Interviewer: The target is a cupin domain-containing protein from a Chloroflexota bacterium: MANAIRLSEFKEFDARRPVSKLLYDSDKCRLVLFCLEPGQEISPHTSTSEVVFYGVDGECTVLVGDDTVSLQQQTIVTCPPNLPHGIKTVTRAVVMAVIAPRP

The starting minibinder is: VSVSEEELLDEMERLYRRYYEGEPLDFYVAMSAFADFADANGVDTSGIDPNAVNQEEDRLEALREAAREAYREAAR

Structure prediction before any mutation:
């Protein structure tokens, strides 16, 4: 059975911290939505999964290893396994992350 | 406050274990779900910084202590 996920239904913001919602969860991958107000961030971490960031709204910068890359609407930034990755806002931003394989 | 300390901490751990399986990005999902539960039950989690918790050596214990503190403040 097909399952369509409308991102607009998951967009929520909170002045206290980023709002993060699980969009999709299977044996193979996860999709997570991050909604950030200006000044909020997701501090860098590493993991054994590959992470693909997709810019839904606004603009942020994404750390991938030692590189900082702009993520705007309709932009994809990939992070290989075992490299640091994180998000800092430039504007209010909405970012989808694809996490594969499941950790 | 419409939950006990035990109920809040049990739900926090359930949500943590539901979402966190080794990718730190998933911790933010667990935190958001916990904040929703806490808000619905009158517990203010404004003092919990998920970036700081996610940096701790024992992430779950750090969140547990933060949640306990938030409960005690709300129950005062």
């Amino acid at each position: 059975m097909a399952n369509a996920i409308r991102l607009s239904e998951f967009k929520e913001f909170d002045a206290r911290r980023p709002v993060s919602k699980l969009l999709y969860d299977s044996d193979k991958c996860r999709l997570v939505l991050f909604c950030l107000e200006p000044g909020q961030e997701i501090s860098p971490h590493t993991s054994t999964s590959e992470v693909v960031f997709y810019g839904v709204d606004g603009e942020c910068t994404v750390l991938v290893g030692d590189d900082t890359v702009s993520l705007q609407q309709q932009t994809i930034v990939t992070c290989p396994p075992n490299l640091p990755h994180g998000i800092k806002t430039v504007t209010r931003a909405v970012v989808m992350a694809v996490i594969a394989p499941r950790p | 406050v419409s939950v006990s300390e035990e109920e809040l901490l049990d739900e926090m751990e359930r949500l943590y274990r539901r979402y966190y399986e080794g990718e730190p990005l998933d911790f933010y999902v667990a935190m958001s779900a916990f904040a929703d539960f806490a808000d619905a039950n009158g517990v203010d989690t404004s003092g919990i910084d998920p970036n700081a918790v996610n940096q701790e050596e024992d992430r779950l214990e750090a969140l547990r202590e933060a949640a306990r503190e938030a409960y005690r403040e709300a129950a005062r």

Designer: All structures and outcomes here are computed predictions, not experimental measurements.

Interviewer: The first trial is Y19F. Binder Y19 rests against target L22, and its backbone hydrogen-bonds to target R30. How would you characterise the predicted outcome?

Designer: Impaired binding, so the starting design remains the incumbent. F19 keeps both contacts, though others fade, including binder E21's salt bridge to target R30. Removing the hydroxyl may shift the fit, but the local contacts don't show how.

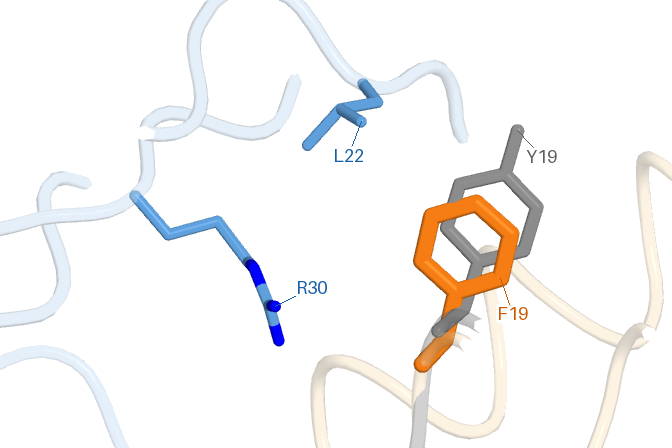
Y19F beside target L22 and R30, with the old side chain gray, the new one orange and target residues blue. Each close-up shows one of several predicted models, with close polar atoms joined by dashes; only those that persist from model to model count as bonds in the text.

Interviewer: In N51L, the original asparagine hydrogen-bonds to target S43 and to the backbone of E41 and S43. Is predicted binding stronger or weaker?

Designer: Much weaker, and the variant cannot be placed reliably on the target. Leucine has no amide to make those bonds, which suggests they anchor the binder's third helix.

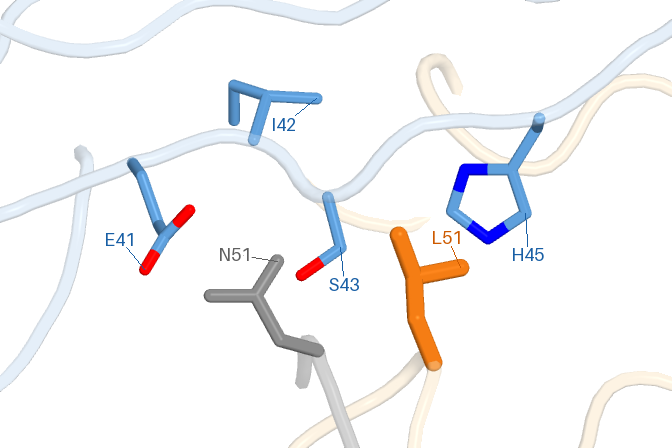
N51L laid onto the earlier design's pose, near target E41, I42, S43 and H45.

Interviewer: E21T replaces a loop glutamate that forms salt bridges with target R30 and R102. Is predicted binding increased, decreased or unchanged?

Designer: Increased, and this becomes the incumbent. T21 only grazes those arginines and target P103. The contacts don't explain the gain, though exposed salt bridges can be worth little, since water competes for both charges.

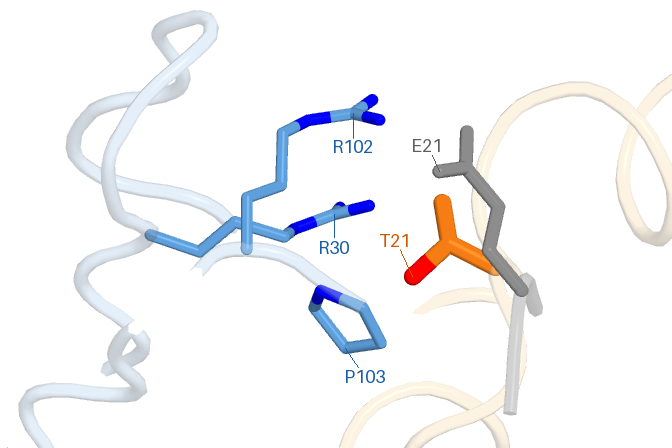
E21T with target R30, R102 and P103.

Interviewer: Take E23D/I48Q. Binder E23 hydrogen-bonds to target S47 and lies against I99 and P103, while binder I48 just brushes target R17. What outcome is predicted?

Designer: Impaired binding. D23 retains the glutamate's partners, and Q48 finds no lasting contact. Some contacts appear elsewhere, but binder L25 loses target F53, and binder M31 and T45 lose interactions with R17. Either edit could be responsible.

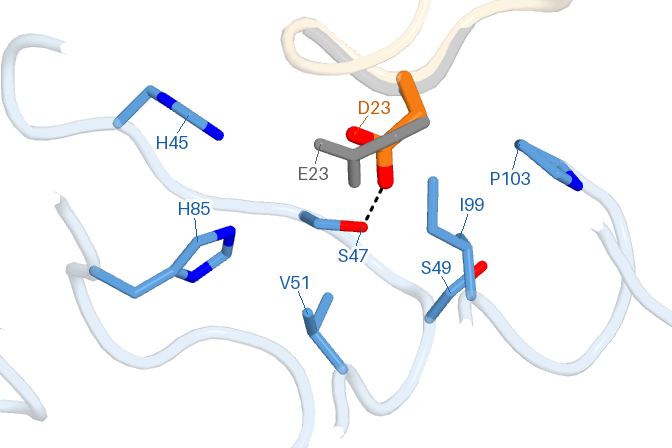
E23D among target residues including S47, H85, I99 and P103.

Interviewer: E23R/S46P changes that same glutamate, along with a serine that sits against target R16. Do you expect stronger or weaker binding?

Designer: Weaker. R23 forms a salt bridge with target D27 but lies near the like-charged R102, and P46 only skims R16 and R17. Binder L25 also loses target F53 and H85. Charge repulsion or a stiffened loop might disturb the fit; this pairing can't separate them.

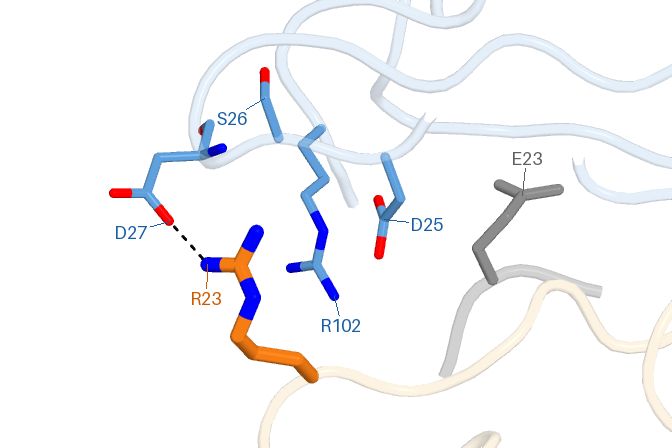
E23R with the old binder laid onto the new pose, near target D25, S26, D27 and R102.

Interviewer: Y19W puts a larger ring where the tyrosine meets target L22 and R30. How do you classify the predicted effect on binding?

Designer: Decreased. W19 keeps the L22 contact and the backbone bond to R30, gaining nothing. Tyrosine is favored over both phenylalanine and tryptophan, for reasons these contacts leave unclear.

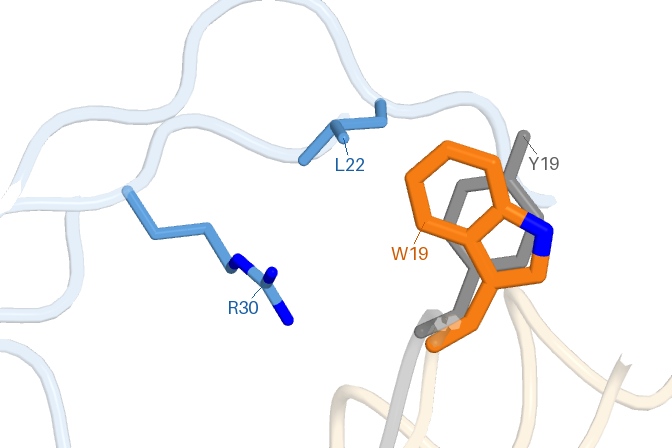
Y19W next to target L22 and R30.

Interviewer: E23W again replaces the glutamate touching target S47, I99 and P103. Characterise the predicted result.

Designer: Improved binding, so the incumbent now carries E21T/E23W. W23 contacts target V32, F34, V51, I99 and P103, and hydrogen-bonds to H85. Binder L25 gives up V51 and I99 and picks up I42. This largely hydrophobic pocket probably suits an indole better than a charged group: the ring buries nonpolar surface while its NH can still donate a hydrogen bond.

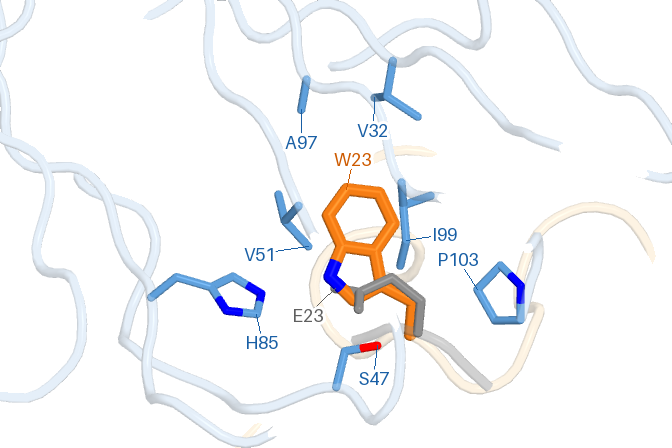
E23W with target V32, S47, V51, H85, A97, I99 and P103.

Interviewer: D26E/D39E lengthens two aspartates. Binder D26 lies against target R30 in a salt bridge; binder D39 pairs with target R16, near the like-charged D14. Stronger or weaker in the prediction?

Designer: Far weaker. E26 still pairs with R30, and E39 reaches both R16 and R17. However, binder T21 loses target P103, and binder T45 loses its hydrogen bond to R16. Longer side chains may preserve the charge pairs while displacing their neighbors.

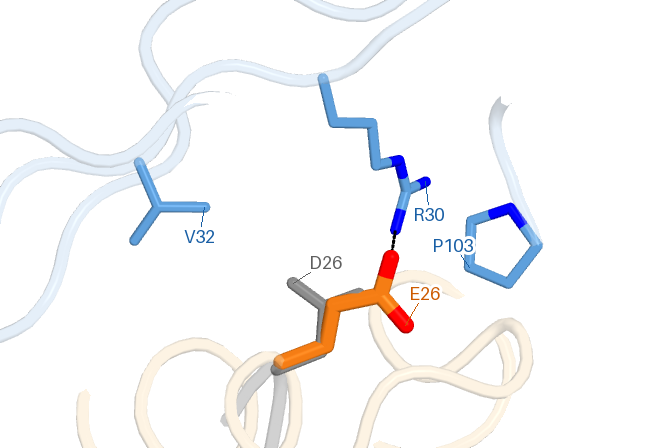
D26E near target R30, V32 and P103.

Interviewer: And D39E alone, at the aspartate paired with target R16? Does predicted binding rise, fall or hold?

Designer: It falls, though less than with both edits. E39 keeps the salt bridge and is no longer close to target D14, but binder T45's bond to R16 disappears again. Aspartate's shorter reach may hold that arginine in a better position.

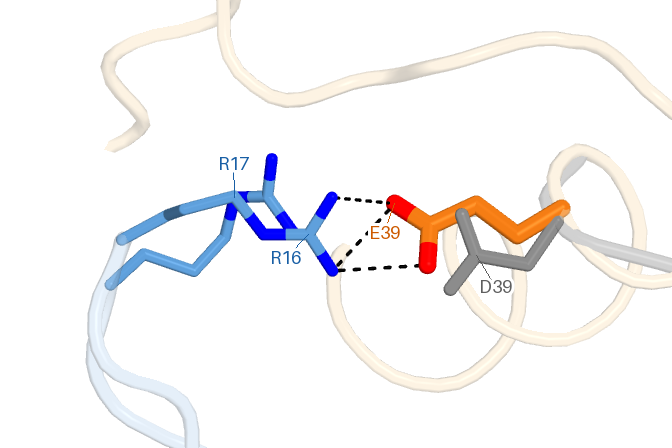
D39E beside target R16 and R17.

Interviewer: M31L changes a methionine in the second helix that leans on target R17. What is the computed outcome?

Designer: Impaired binding. L31 still touches R17, so no lost contact accounts for it. An arginine offers a long stem and a flat head, which branched leucine may cover less well.

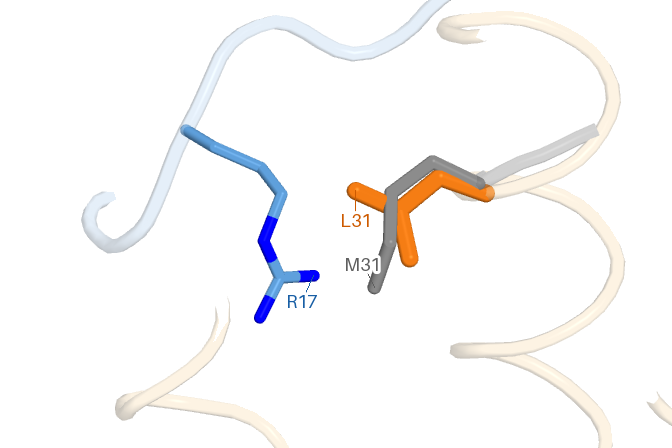
M31L against target R17.

Interviewer: V53I enlarges a valine in the third helix that has no persistent target contact. Is binding predicted to be stronger or weaker?

Designer: Neither; about equal, and the incumbent stays. I53 makes no lasting contact either, so the extra carbon presumably has little to act on.

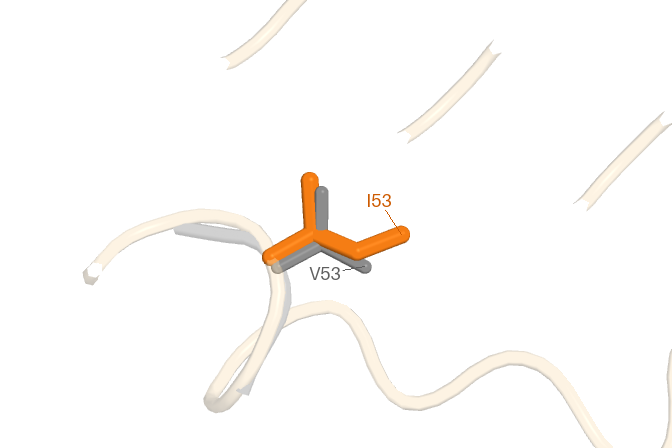
V53I, with no target residue close enough to draw.

Interviewer: D39M/P50G replaces the aspartate paired with target R16 and a proline resting on target R17. Classify the predicted effect on binding.

Designer: Sharply decreased, with no trustworthy bound arrangement. Methionine cannot form the salt bridge, and glycine removes the proline ring while loosening the backbone. Either could undermine the hold on these arginines.

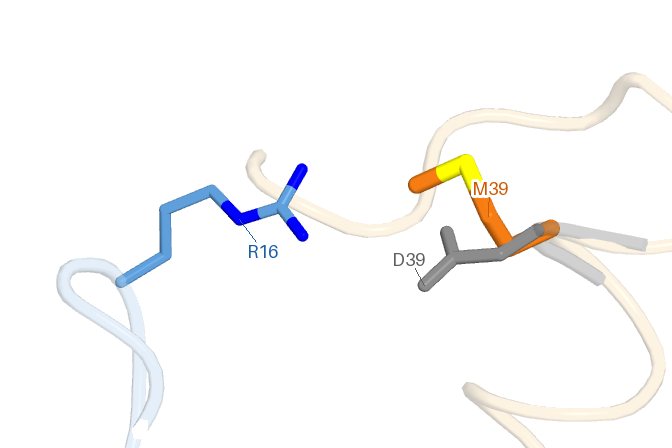
D39M near target R16.

Interviewer: V29N swaps out a valine nestled against target S20, K21 and V32. How does the prediction come out?

Designer: Greatly impaired binding. N29 hydrogen-bonds to S20 and still touches V32, but loses K21. Binder T21 and W23 both lose target P103, and T21 also leaves R30. The new bond probably cannot repay the cost of burying an amide where a nonpolar group fitted.

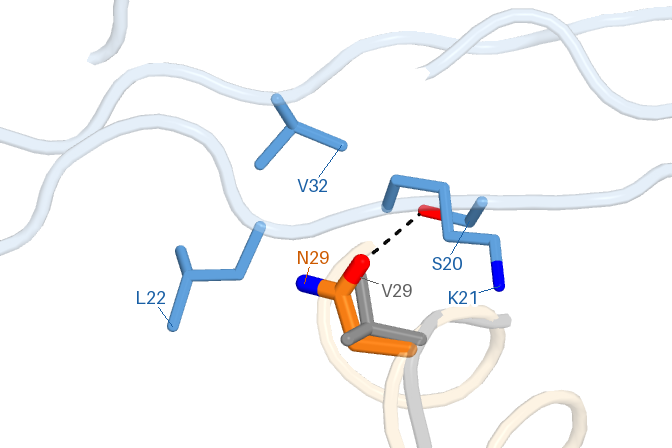
V29N with target S20, K21, L22 and V32.

Interviewer: I48E puts a charge on the loop isoleucine that lightly touches target R17. Which word fits the predicted binding, stronger or weaker?

Designer: Weaker, by a wide margin. E48 forms no stable contact, even with that arginine. Contacts shift elsewhere, with binder M31 losing R17 and binder W23 trading target F34 for A97. Isoleucine may support the binder's own fold, which would also fit the decline in the variant containing I48Q.

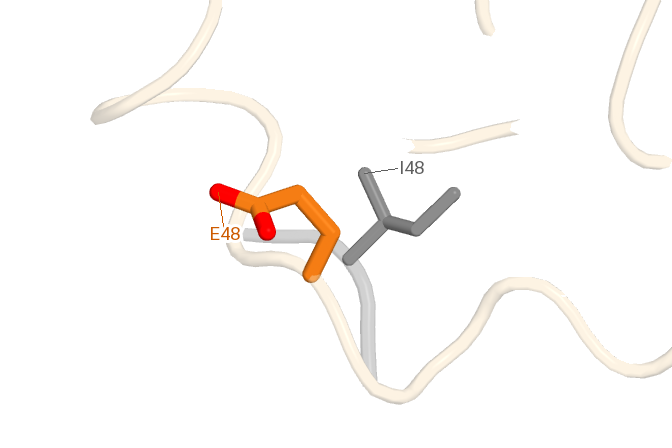
I48E, with no target residue within drawing range.

Interviewer: N54L replaces an asparagine lying against target H45. Is the expected binding increased, decreased or unchanged?

Designer: Greatly decreased. L54 still meets H45, but binder W23 loses target V32 and F34, and binder T21 loses R30. Asparagine hydrogen-bonds to H45 in the starting design, so a small polar group here may help seat the whole binder.

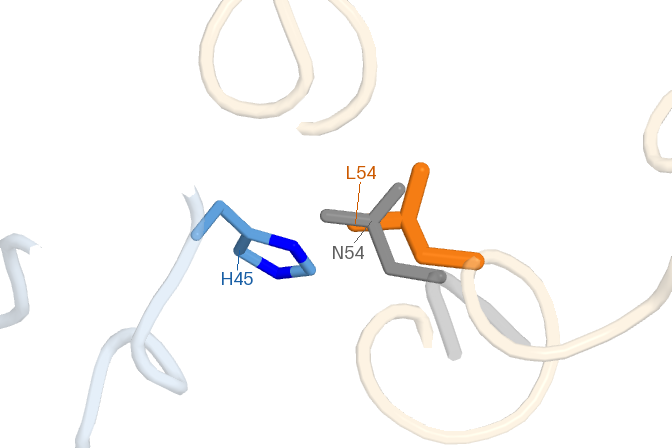
N54L beside target H45.

Interviewer: N54R puts a long, charged side chain at that same contact with target H45. Characterise its predicted binding.

Designer: Badly impaired. R54 hydrogen-bonds to the backbone of target S43 and P44 and touches S43 and H45. Meanwhile, binder L25 loses target F53 and binder V29 loses K21. Polarity alone seems insufficient; both replacements suggest that asparagine's size and shape matter.

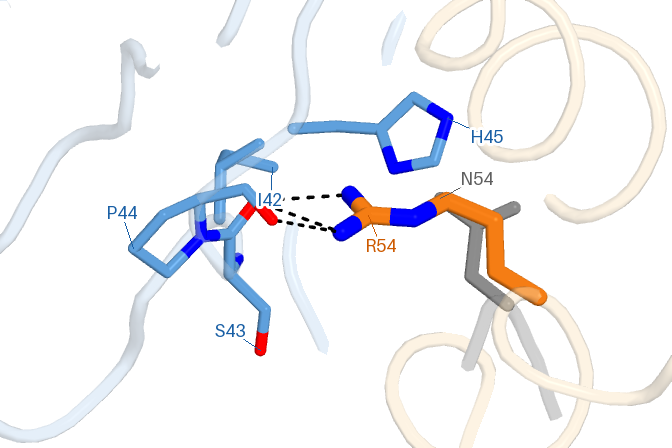
N54R with target I42, S43, P44 and H45.

Interviewer: In R18E/M31F, binder R18 has no regular target contact, and binder M31 rests on target R17. Is the variant predicted to bind more strongly or more weakly?

Designer: More strongly, and both edits join the incumbent. E18 also has no regular contact, F31 lies against R17, and binder T45 loses its bond to R16. A flat ring may suit arginine better than leucine's branches, and the charge reversal may complement this arginine-rich surface. Neither edit is tested alone, so they share the credit.

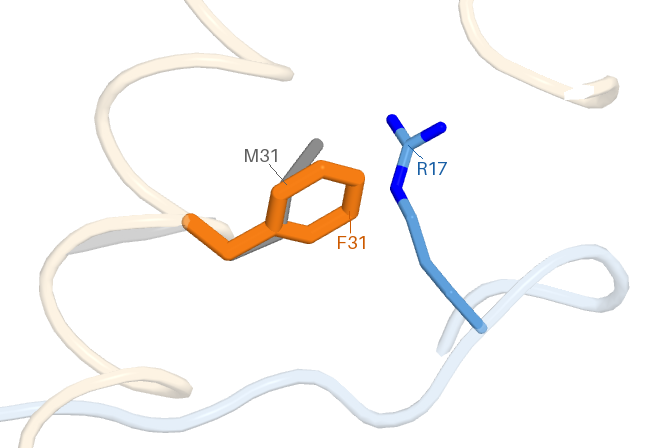
M31F against target R17.

Interviewer: Consider D26E alone, at the aspartate that lies against target R30 and pairs with its charge. How is predicted binding affected?

Designer: It decreases greatly. E26 keeps the salt bridge but loses the close packing. Binder T21 leaves target R30 and P103, and binder W23, while gaining A97, loses its hydrogen bond to H85. As in D26E/D39E, the extra length appears to unsettle the neighboring loop.

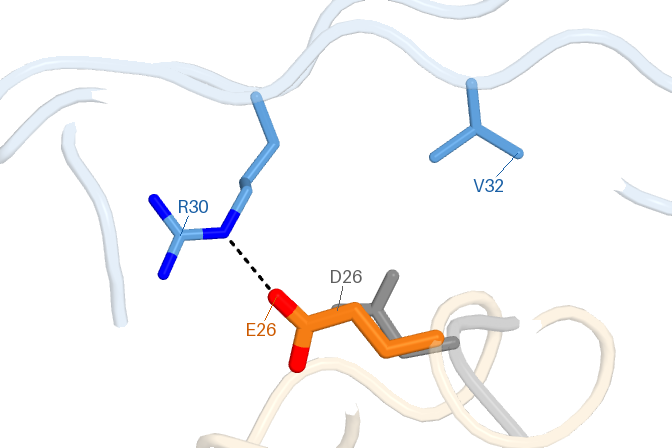
D26E near target R30 and V32.

Interviewer: Which design is best overall?

Designer: The one carrying R18E/E21T/E23W/M31F, predicted to bind far better than the start, with a confidently modelled interface: VSVSEEELLDEMERLYREYYTGWPLDFYVAFSAFADFADANGVDTSGIDPNAVNQEEDRLEALREAAREAYREAAR

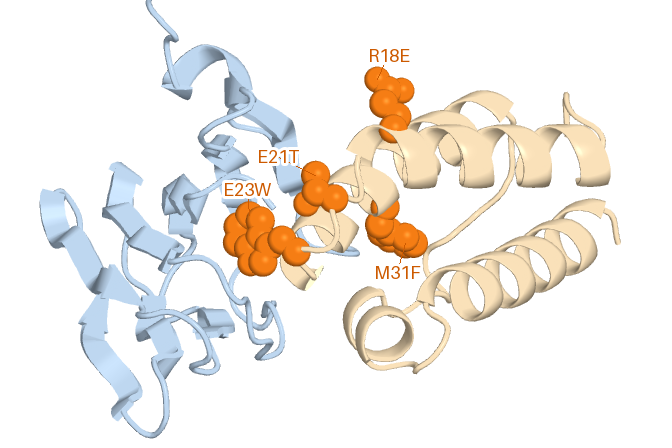
The final complex, with the target pale blue, the binder pale orange and side chains that differ from the start as orange spheres.

Interviewer: What does this target want from a binder?

Designer: The predictions favor a hydrophobic center. Binder W23 fills the pocket at target V32, V51, I99 and P103 and hydrogen-bonds to H85. Beside it, binder L25 covers target F34, I42 and F53, and nonpolar binder V29 meets target S20, K21, L22 and V32.

Around that center, they favor short polar side chains: binder D26 for target R30, D39 for R16 and R17, N51 for E41 and S43, and N54 for H45. On the binder, they also prefer tyrosine at 19, threonine at 21, isoleucine at 48, and phenylalanine at 31 together with glutamate at 18.

They disfavor lengthening the aspartates, replacing the asparagines with leucine, putting arginine at 54, or making 29 or 48 polar. An added hydrogen bond or a preserved salt bridge seems worth little if the surrounding packing slips.